# A nanobody against ribosomal protein uS10

A helical methionine, flanked by leucines, marks this binding site on uS10, a protein of the bacterial small ribosomal subunit. All structures and binding effects here are computed rather than measured, so they may be mistaken.

Target: MATQKIRIRLKAYDSKLLDQSAGEIVETAKRTGAKVAGPIPLPTRINKFTVLRSPHVDKKSREQFEIRTHKRLLDILEPTQQTLDALMKLDLSAGVDVEIKS

Starting nanobody: EVQLVESGGGLVQTGGSLRLSCTASGSITLSHIAGWYRQVPGTQYELVAGILRTGKPNYEDSVKGRFTISRDNAKNTLYLQMNSLKPEDTGMYYCAGRKSFKTSMSWGQGTQVTVSS

This is the structural model for those sequences.
Amino acid sequence: MATQKIRIRLKAYDSKLLDQSAGEIVETAKRTGAKVAGPIPLPTRINKFTVLRSPHVDKKSREQFEIRTHKRLLDILEPTQQTLDALMKLDLSAGVDVEIKS
Amino acid sequence: EVQLVESGGGLVQTGGSLRLSCTASGSITLSHIAGWYRQVPGTQYELVAGILRTGKPNYEDSVKGRFTISRDNAKNTLYLQMNSLKPEDTGMYYCAGRKSFKTSMSWGQGTQVTVSS
């Protein structure tokens, strides 16, 4: 009965979609008899861009844009055979990047 | 697209052993989760053994102690060592895996295992 852990990192631009997808993984793990730690937030990556609306530089005419990459980490503890089977078959939204760390 | 090719099936007597191999082709490695499924004709597919990229295995209760799953990441190959085979192990064995949760699970074409009494 080795202590087995599956560590999963999720990333998305849409925080609601990210939390929905993390929830699907959590529910899948719990339904199959595994335990879950998390999901916990990881630092959000923020990319900022400034766009000028005219050829004249004017502080009031500038627009700033942000792209935020939200991240979550979760661990599936004591995954069962049914857990692995369910993860093999689980489909998540295309807007969420999921990586198994361990 | 990942293509999976199984080999090593055949006819064996009760108590015998077989070693199944599965090689992934193309530029893609075996997924973070890979495993062996089997189907007895007229039944549902079942996951017999699964393995994480880290090498940590998991087994169906009926095969624990008799089957050993392993992987060789350098050769992009998944193995299933089947010992102490029983007639109820007869079925078509499929290698399966997926690269990420964004891609569909890939299956091989299967290899027949027949265990005679």
């Amino acid at each position: 009965m080795a202590t087995q852990k599956i560590r999963i990192r999720l990333k998305a631009y849409d925080s609601k979609l990210l939390d929905q997808s993390a929830g699907e993984i959590v529910e899948t793990a719990k339904r199959t008899g595994a335990k879950v730690a998390g999901p916990i937030p990881l630092p959000t990556r923020i990319n900022k861009f400034t766009v000028l609306r005219s050829p004249h530089v004017d502080k009031k005419s500038r627009e700033q844009f942000e792209i935020r990459t939200h991240k979550r980490l979760l661990d599936i503890l004591e995954p069962t055979q049914q857990t692995l089977d369910a993860l093999m078959k689980l489909d998540l939204s295309a807007g969420v990047d999921v990586e198994i760390k361990s | 697209e990942v293509q999976l090719v199984e080999s090593g099936g055949g006819l064996v007597q009760t108590g015998g052993s077989l070693r199944l191999s599965c090689t992934a082709s193309g530029s893609i490695t075996l997924s973070h989760i890979a495993g062996w499924y089997r189907q007895v004709p007229g039944t549902q597919y079942e996951l017999v053994a699964g393995i994480l990229r880290t090498g940590k295995p998991n087994y169906e209760d009926s095969v624990k102690g008799r089957f050993t799953i392993s992987r060789d990441n350098a050769k992009n190959t998944l193995y299933l060592q089947m010992n102490s085979l029983k007639p109820e192990d007869t079925g078509m064995y499929y290698c399966a895996g997926r690269k990420s949760f964004k891609t569909s699970m890939s299956w091989g074409q299967g290899t027949q295992v027949t265990v005679s009494s």

Numbering is sequential along each chain, with no antibody scheme. Substitutions are always in the nanobody, and each variant is compared with the parent, the best design so far.

## CDR3 and its neighbours

Problem: What does Ala34→Val/Tyr59→Arg/Phe101→Gln do? Ala34 grazes target Met88, Tyr59 has a backbone hydrogen bond with Gln81, and Phe101 rests on Leu92, Val98 and Ile100.

Solution: The variant ranks far worse and cannot be placed reliably. Lost hydrophobic packing at 101 may contribute, though no substitution is isolated.

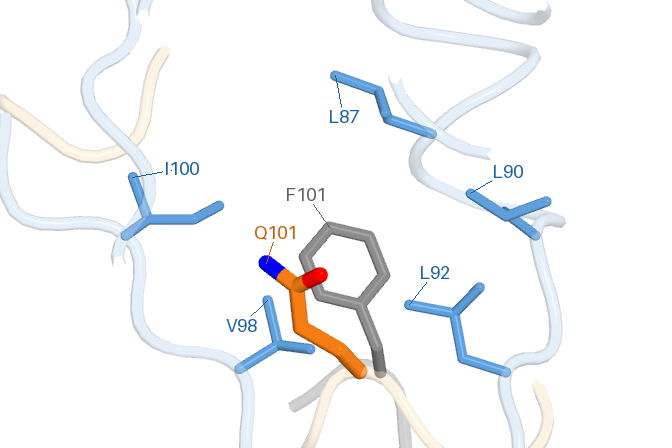
Phe101→Gln (old side chain gray, new orange), overlaid on the parent's pose near target Leu92, Val98 and Ile100 (blue). These views use one predicted model apiece and draw its polar contacts as dashes; some don't hold up in repeat predictions, and the text doesn't count them.

Problem: In CDR2, Lys56 brushes target Lys5. What follows from Lys56→Ser?

Solution: Predicted binding is essentially unchanged, and the parent stays. Serine touches target Gln4, but the position seems to contribute little.

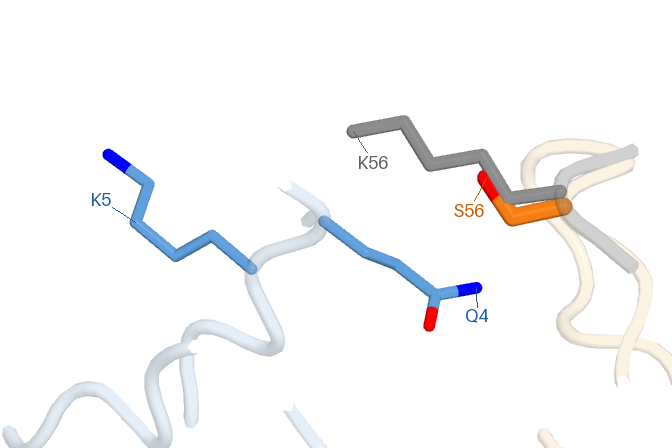
Lys56→Ser near target Gln4 and Lys5.

Problem: Arg98 packs against target Met88, hydrogen-bonds to the Met88 and Leu90 backbone, and forms a salt bridge with Asp91. How does Arg98→Lys fare?

Solution: It is expected to enhance affinity and becomes the parent. Lysine keeps these interactions, while Phe101 gains a backbone hydrogen bond with target Leu92 and Ser104 bonds to Asp91. The slimmer cation may let CDR3 settle closer.

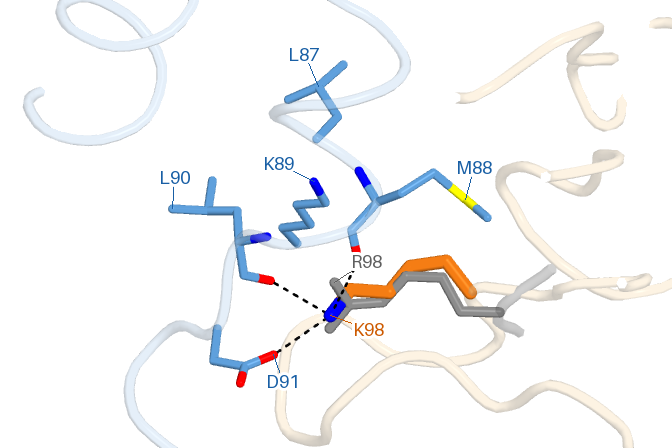
Arg98→Lys beside target Met88, Leu90 and Asp91.

Problem: Arg53 pairs with target Glu99, Thr54 touches Ser102, and Phe101 bonds to Leu92's backbone. What about Arg53→His/Thr54→Ile/Phe101→Pro?

Solution: This ranks far worse, with no dependable pose. Proline cannot donate a backbone hydrogen bond, one possible cause.

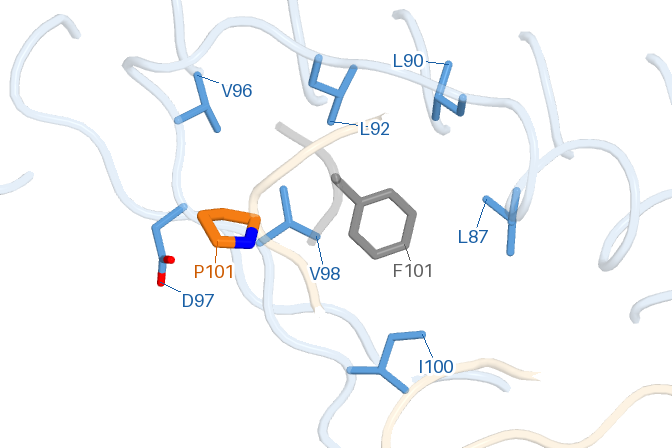
Phe101→Pro, overlaid on the parent's pose near target Leu92, Val98 and Ile100.

## The loop around target Asp91 and the adjoining strand

Problem: His32 bonds to target Val98's backbone, Lys102 lies against Ala94, and Ser104 bonds to Asp91. How does His32→Ile/Lys102→Trp/Ser104→Lys compare?

Solution: The set is predicted to impair binding. Tryptophan covers target Leu92, Ala94 and Val96, but the hydrogen bonds from 32 and 104 vanish, along with Lys98's salt bridge. These losses may outweigh the added packing.

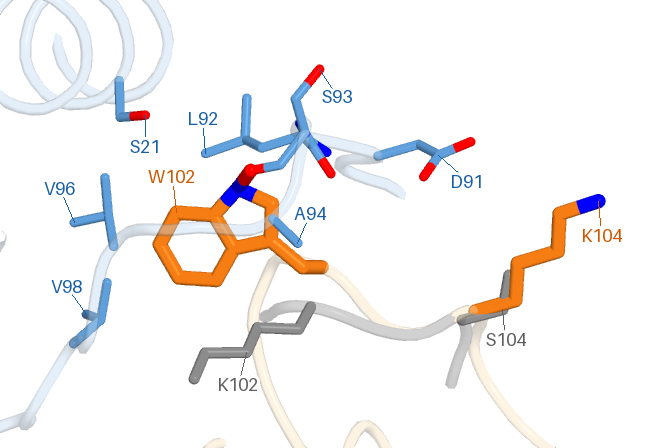
Lys102→Trp/Ser104→Lys near target Asp91, Leu92 and Ala94.

Problem: What happens with Ile33→Phe/Pro57→Gln/Met105→Glu? Ile33 meets target Leu87, Met88 and Ile100, Pro57 skims Gln4, and Met105 leans on Met88.

Solution: The variant ranks far worse, its placement uncertain. A bulky ring and a charge beside Met88 could each disrupt hydrophobic packing.

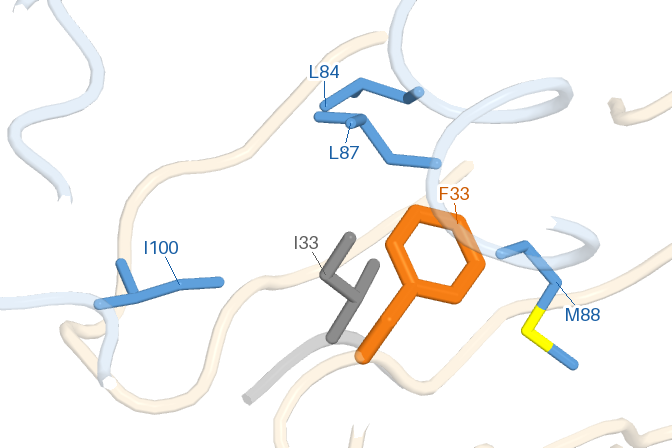
Ile33→Phe among target Leu87, Met88 and Ile100.

Problem: Arg53 has its salt bridge with target Glu99, Lys56 now touches Gln4, and Thr103 hardly reaches Asp91. What does Arg53→Ser/Lys56→Ser/Thr103→Phe bring?

Solution: It ranks better and is carried forward. Both serines and Phe103 make little contact, while Phe101 adds target Leu90. The salt bridge appears dispensable, but the contacts do not clearly explain the gain.

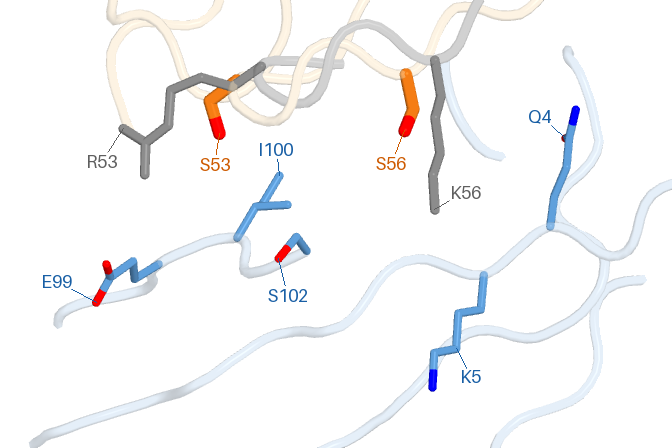
Arg53→Ser/Lys56→Ser near target Gln4, Glu99 and Ile100.

Problem: Thr54 lies along target residues 100–102, Phe101 sits among Leu87, Leu90, Leu92 and Val98, and Phe103 grazes Asp91. How does Thr54→Ser/Phe101→Asn/Phe103→His perform?

Solution: It ranks far worse and yields no trustworthy complex. Removing both phenylalanines may leave the hydrophobic patch uncovered.

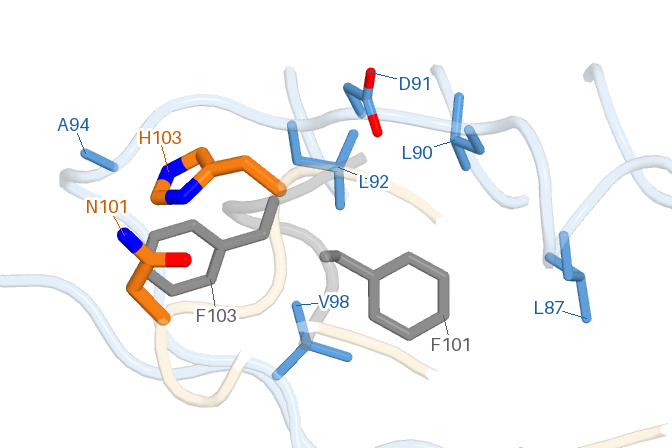
Phe101→Asn/Phe103→His, overlaid on the parent's pose near target Asp91, Leu92 and Val98.

Problem: And Tyr59→Phe/Phe101→Ser/Ser104→Asp? Tyr59 brushes target Gln81, Phe101 covers the leucines, and Ser104 bonds to Asp91.

Solution: A large drop in affinity is expected, and the pose is unresolved. Serine offers little packing, and aspartate may repel target Asp91.

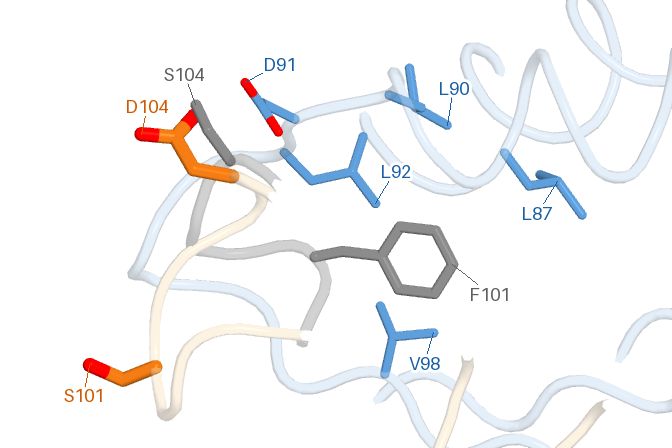
Phe101→Ser/Ser104→Asp, overlaid on the parent's pose near target Asp91 and Leu92.

## The helix face at target Met88

Problem: Ile33 packs against target Leu87 and Met88, Gly35 skims Met88, and Leu52 meets Ile6. What comes of Ile33→Arg/Gly35→Ile/Leu52→Phe?

Solution: The variant ranks far worse, without a convincing pose. Every side chain grows, so crowding is plausible, as is the cost of burying arginine.

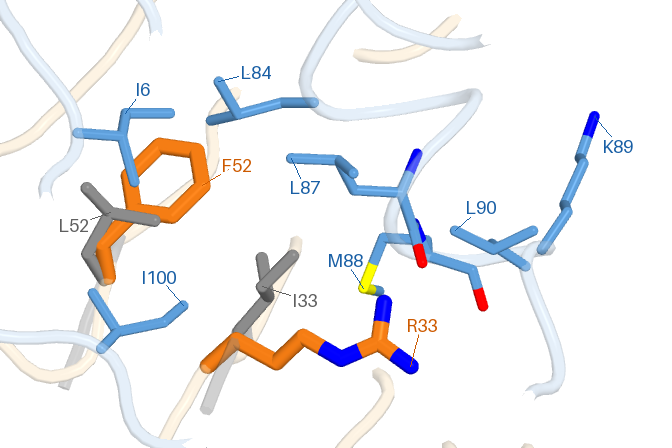
Ile33→Arg/Leu52→Phe, overlaid on the parent's pose near target Ile6, Leu87 and Met88.

Problem: Gly35, Ala96 and Gly97 each touch target Met88 lightly. What is the effect of Gly35→Asp/Ala96→Phe/Gly97→Arg?

Solution: Binding is predicted to be severely impaired, with no reliable placement. These small residues probably leave room for the methionine.

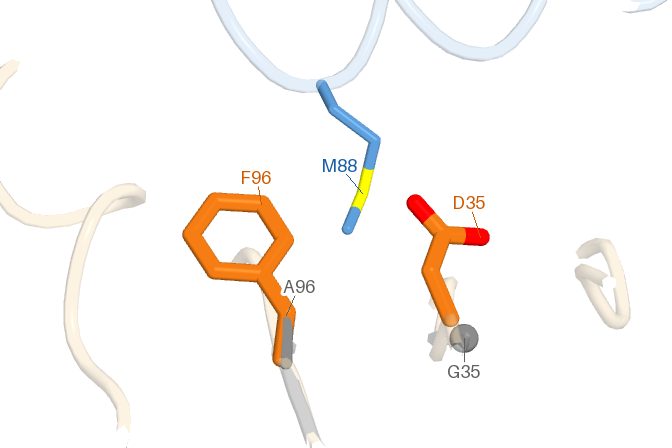
Gly35→Asp/Ala96→Phe, overlaid on the parent's pose beside target Met88.

## CDR2 beside target Leu84

Problem: Pro57 has no lasting contact, Asn58 touches target Leu84, and Met105 touches Met88. Where does Pro57→Trp/Asn58→Leu/Met105→Ile rank?

Solution: It ranks better and takes over as parent. Trp57 reaches target Met1 and Ala2, Leu58 packs against Ala2, Pro79 and Leu84, and Ile105 meets Met88 and Lys89. Broader nonpolar contact probably helps, though the credit cannot be divided.

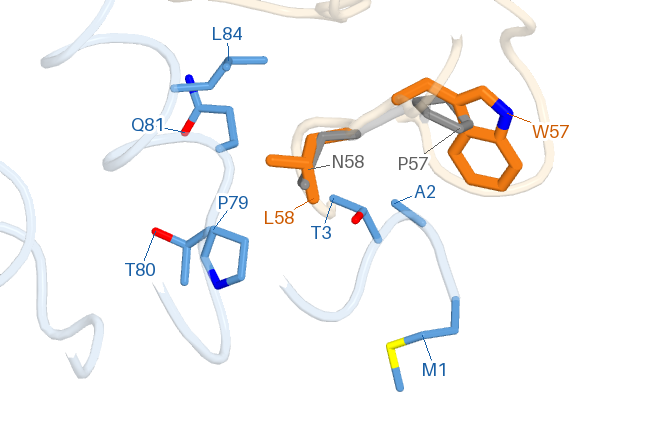
Pro57→Trp/Asn58→Leu near target Met1, Ala2, Pro79 and Leu84.

Problem: Leu58 sits against target Ala2, Pro79 and Leu84. What does Leu58→Met change?

Solution: Expected affinity stays level, so leucine remains. Methionine trades target Ala2 for Ile6 and Thr80, suggesting that either hydrophobic chain fits.

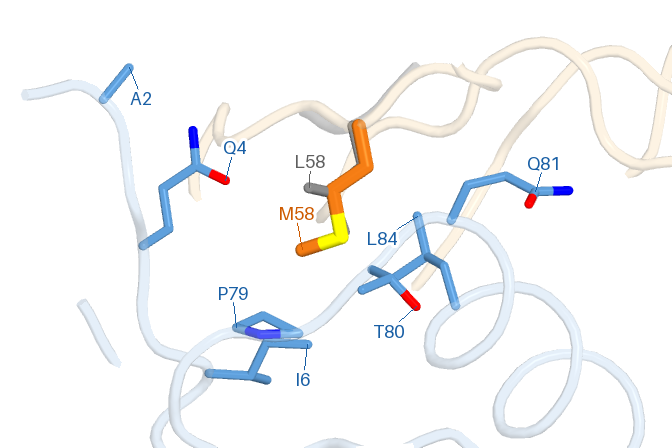
Leu58→Met near target Ile6, Pro79 and Leu84.

## The strand through target Ile100

Problem: Ser31 makes no regular contact, His32 bonds to target Val98's backbone and touches Ile100, and Tyr59 grazes Gln81. What about Ser31→Phe/His32→Gln/Tyr59→Gln?

Solution: The combination is predicted to improve binding and is kept. Gln32 bonds to target Ile100's backbone, Ile33 and Leu52 pack against Ile100, and Trp57 pairs with Thr3's backbone. Phe31 and Gln59 scarcely engage, so a better strand fit may be responsible.

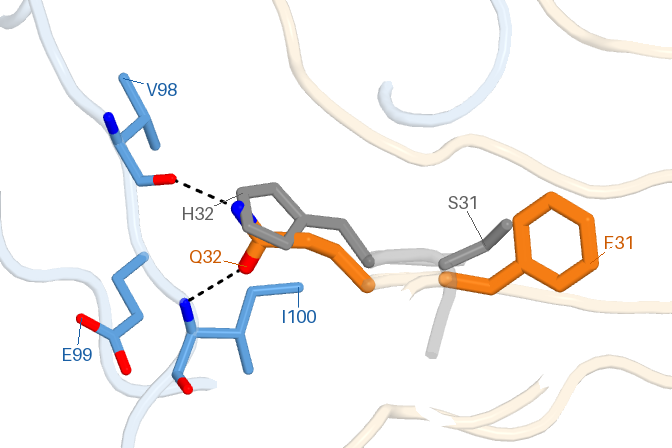
Ser31→Phe/His32→Gln near target Val98, Glu99 and Ile100.

Problem: Thr54 lines target residues 100–102, Lys102 bonds to Ala94's backbone, and Ser104 now only brushes Asp91. How does Thr54→Asn/Lys102→Pro/Ser104→Tyr do?

Solution: It ranks about the same, leaving the parent in place. Asn54 bonds to target Lys101's backbone, and Pro102 and Tyr104 touch Ala94. Losing Lys98's salt bridge and some Phe101 packing may cancel these gains.

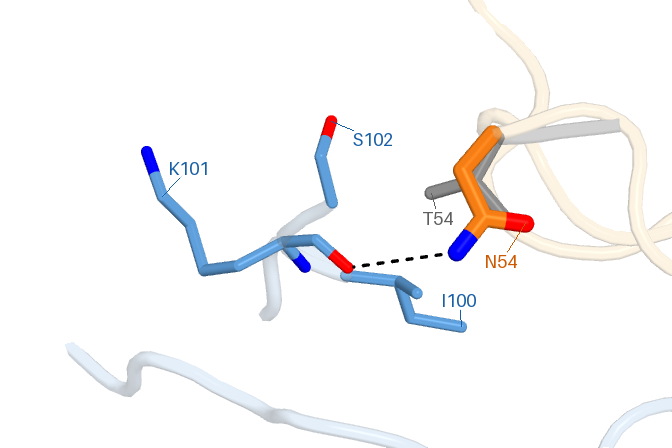
Thr54→Asn beside target Ile100, Lys101 and Ser102.

Problem: Gln59 skims target Gln81, Phe101 covers Leu87, Leu90, Leu92 and Val98, and Lys102 bonds to Ala94's backbone. What results from Gln59→Tyr/Phe101→Arg/Lys102→Pro?

Solution: This is expected to enhance affinity and is adopted. Arg101 bonds to target Ala94's backbone and lies along Val96 and Asp97, Pro102 touches Ala94, and Tyr59 stays peripheral. Phe103 now packs against Leu92 and Val98, so CDR3 apparently shifts to let another ring cover the patch.

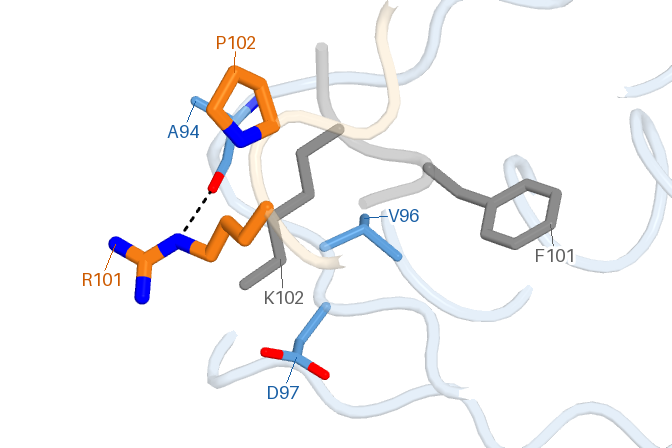
Phe101→Arg/Lys102→Pro near target Ala94, Val96 and Asp97, with the parent overlaid on the new pose.

## What the target wants

This last variant is the best overall, ranking far better than the start, with a confidently modelled interface.

Final nanobody: EVQLVESGGGLVQTGGSLRLSCTASGSITLFQIAGWYRQVPGTQYELVAGILSTGSWLYEDSVKGRFTISRDNAKNTLYLQMNSLKPEDTGMYYCAGKKSRPFSISWGQGTQVTVSS

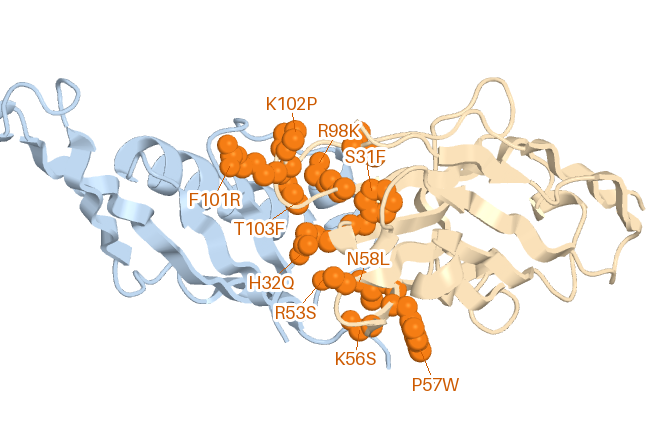
The final complex, target pale blue and nanobody pale orange, with changed side chains as orange spheres.

On the helix, the predictions favor aliphatic side chains at nanobody positions 33 and 105 around target Met88, with small residues at 35, 96 and 97. Lys98 bonds to the nearby target backbone and is preferred to arginine. Framework Tyr37 and Leu47, never varied, contact target Asp85 and Gln81.

They also favor a CDR3 phenylalanine over target Leu92 and Val98, at 101 or, alongside Arg101 and Pro102, at 103. Gln32 supplies a hydrogen bond to the strand, Trp57 covers the target's N terminus, and leucine or methionine at 58 suits Pro79 and Leu84.

The predictions disfavor added bulk or charge around Met88, and glutamine, asparagine, serine or proline at 101. These warnings remain tentative, because each comes from substitutions made together.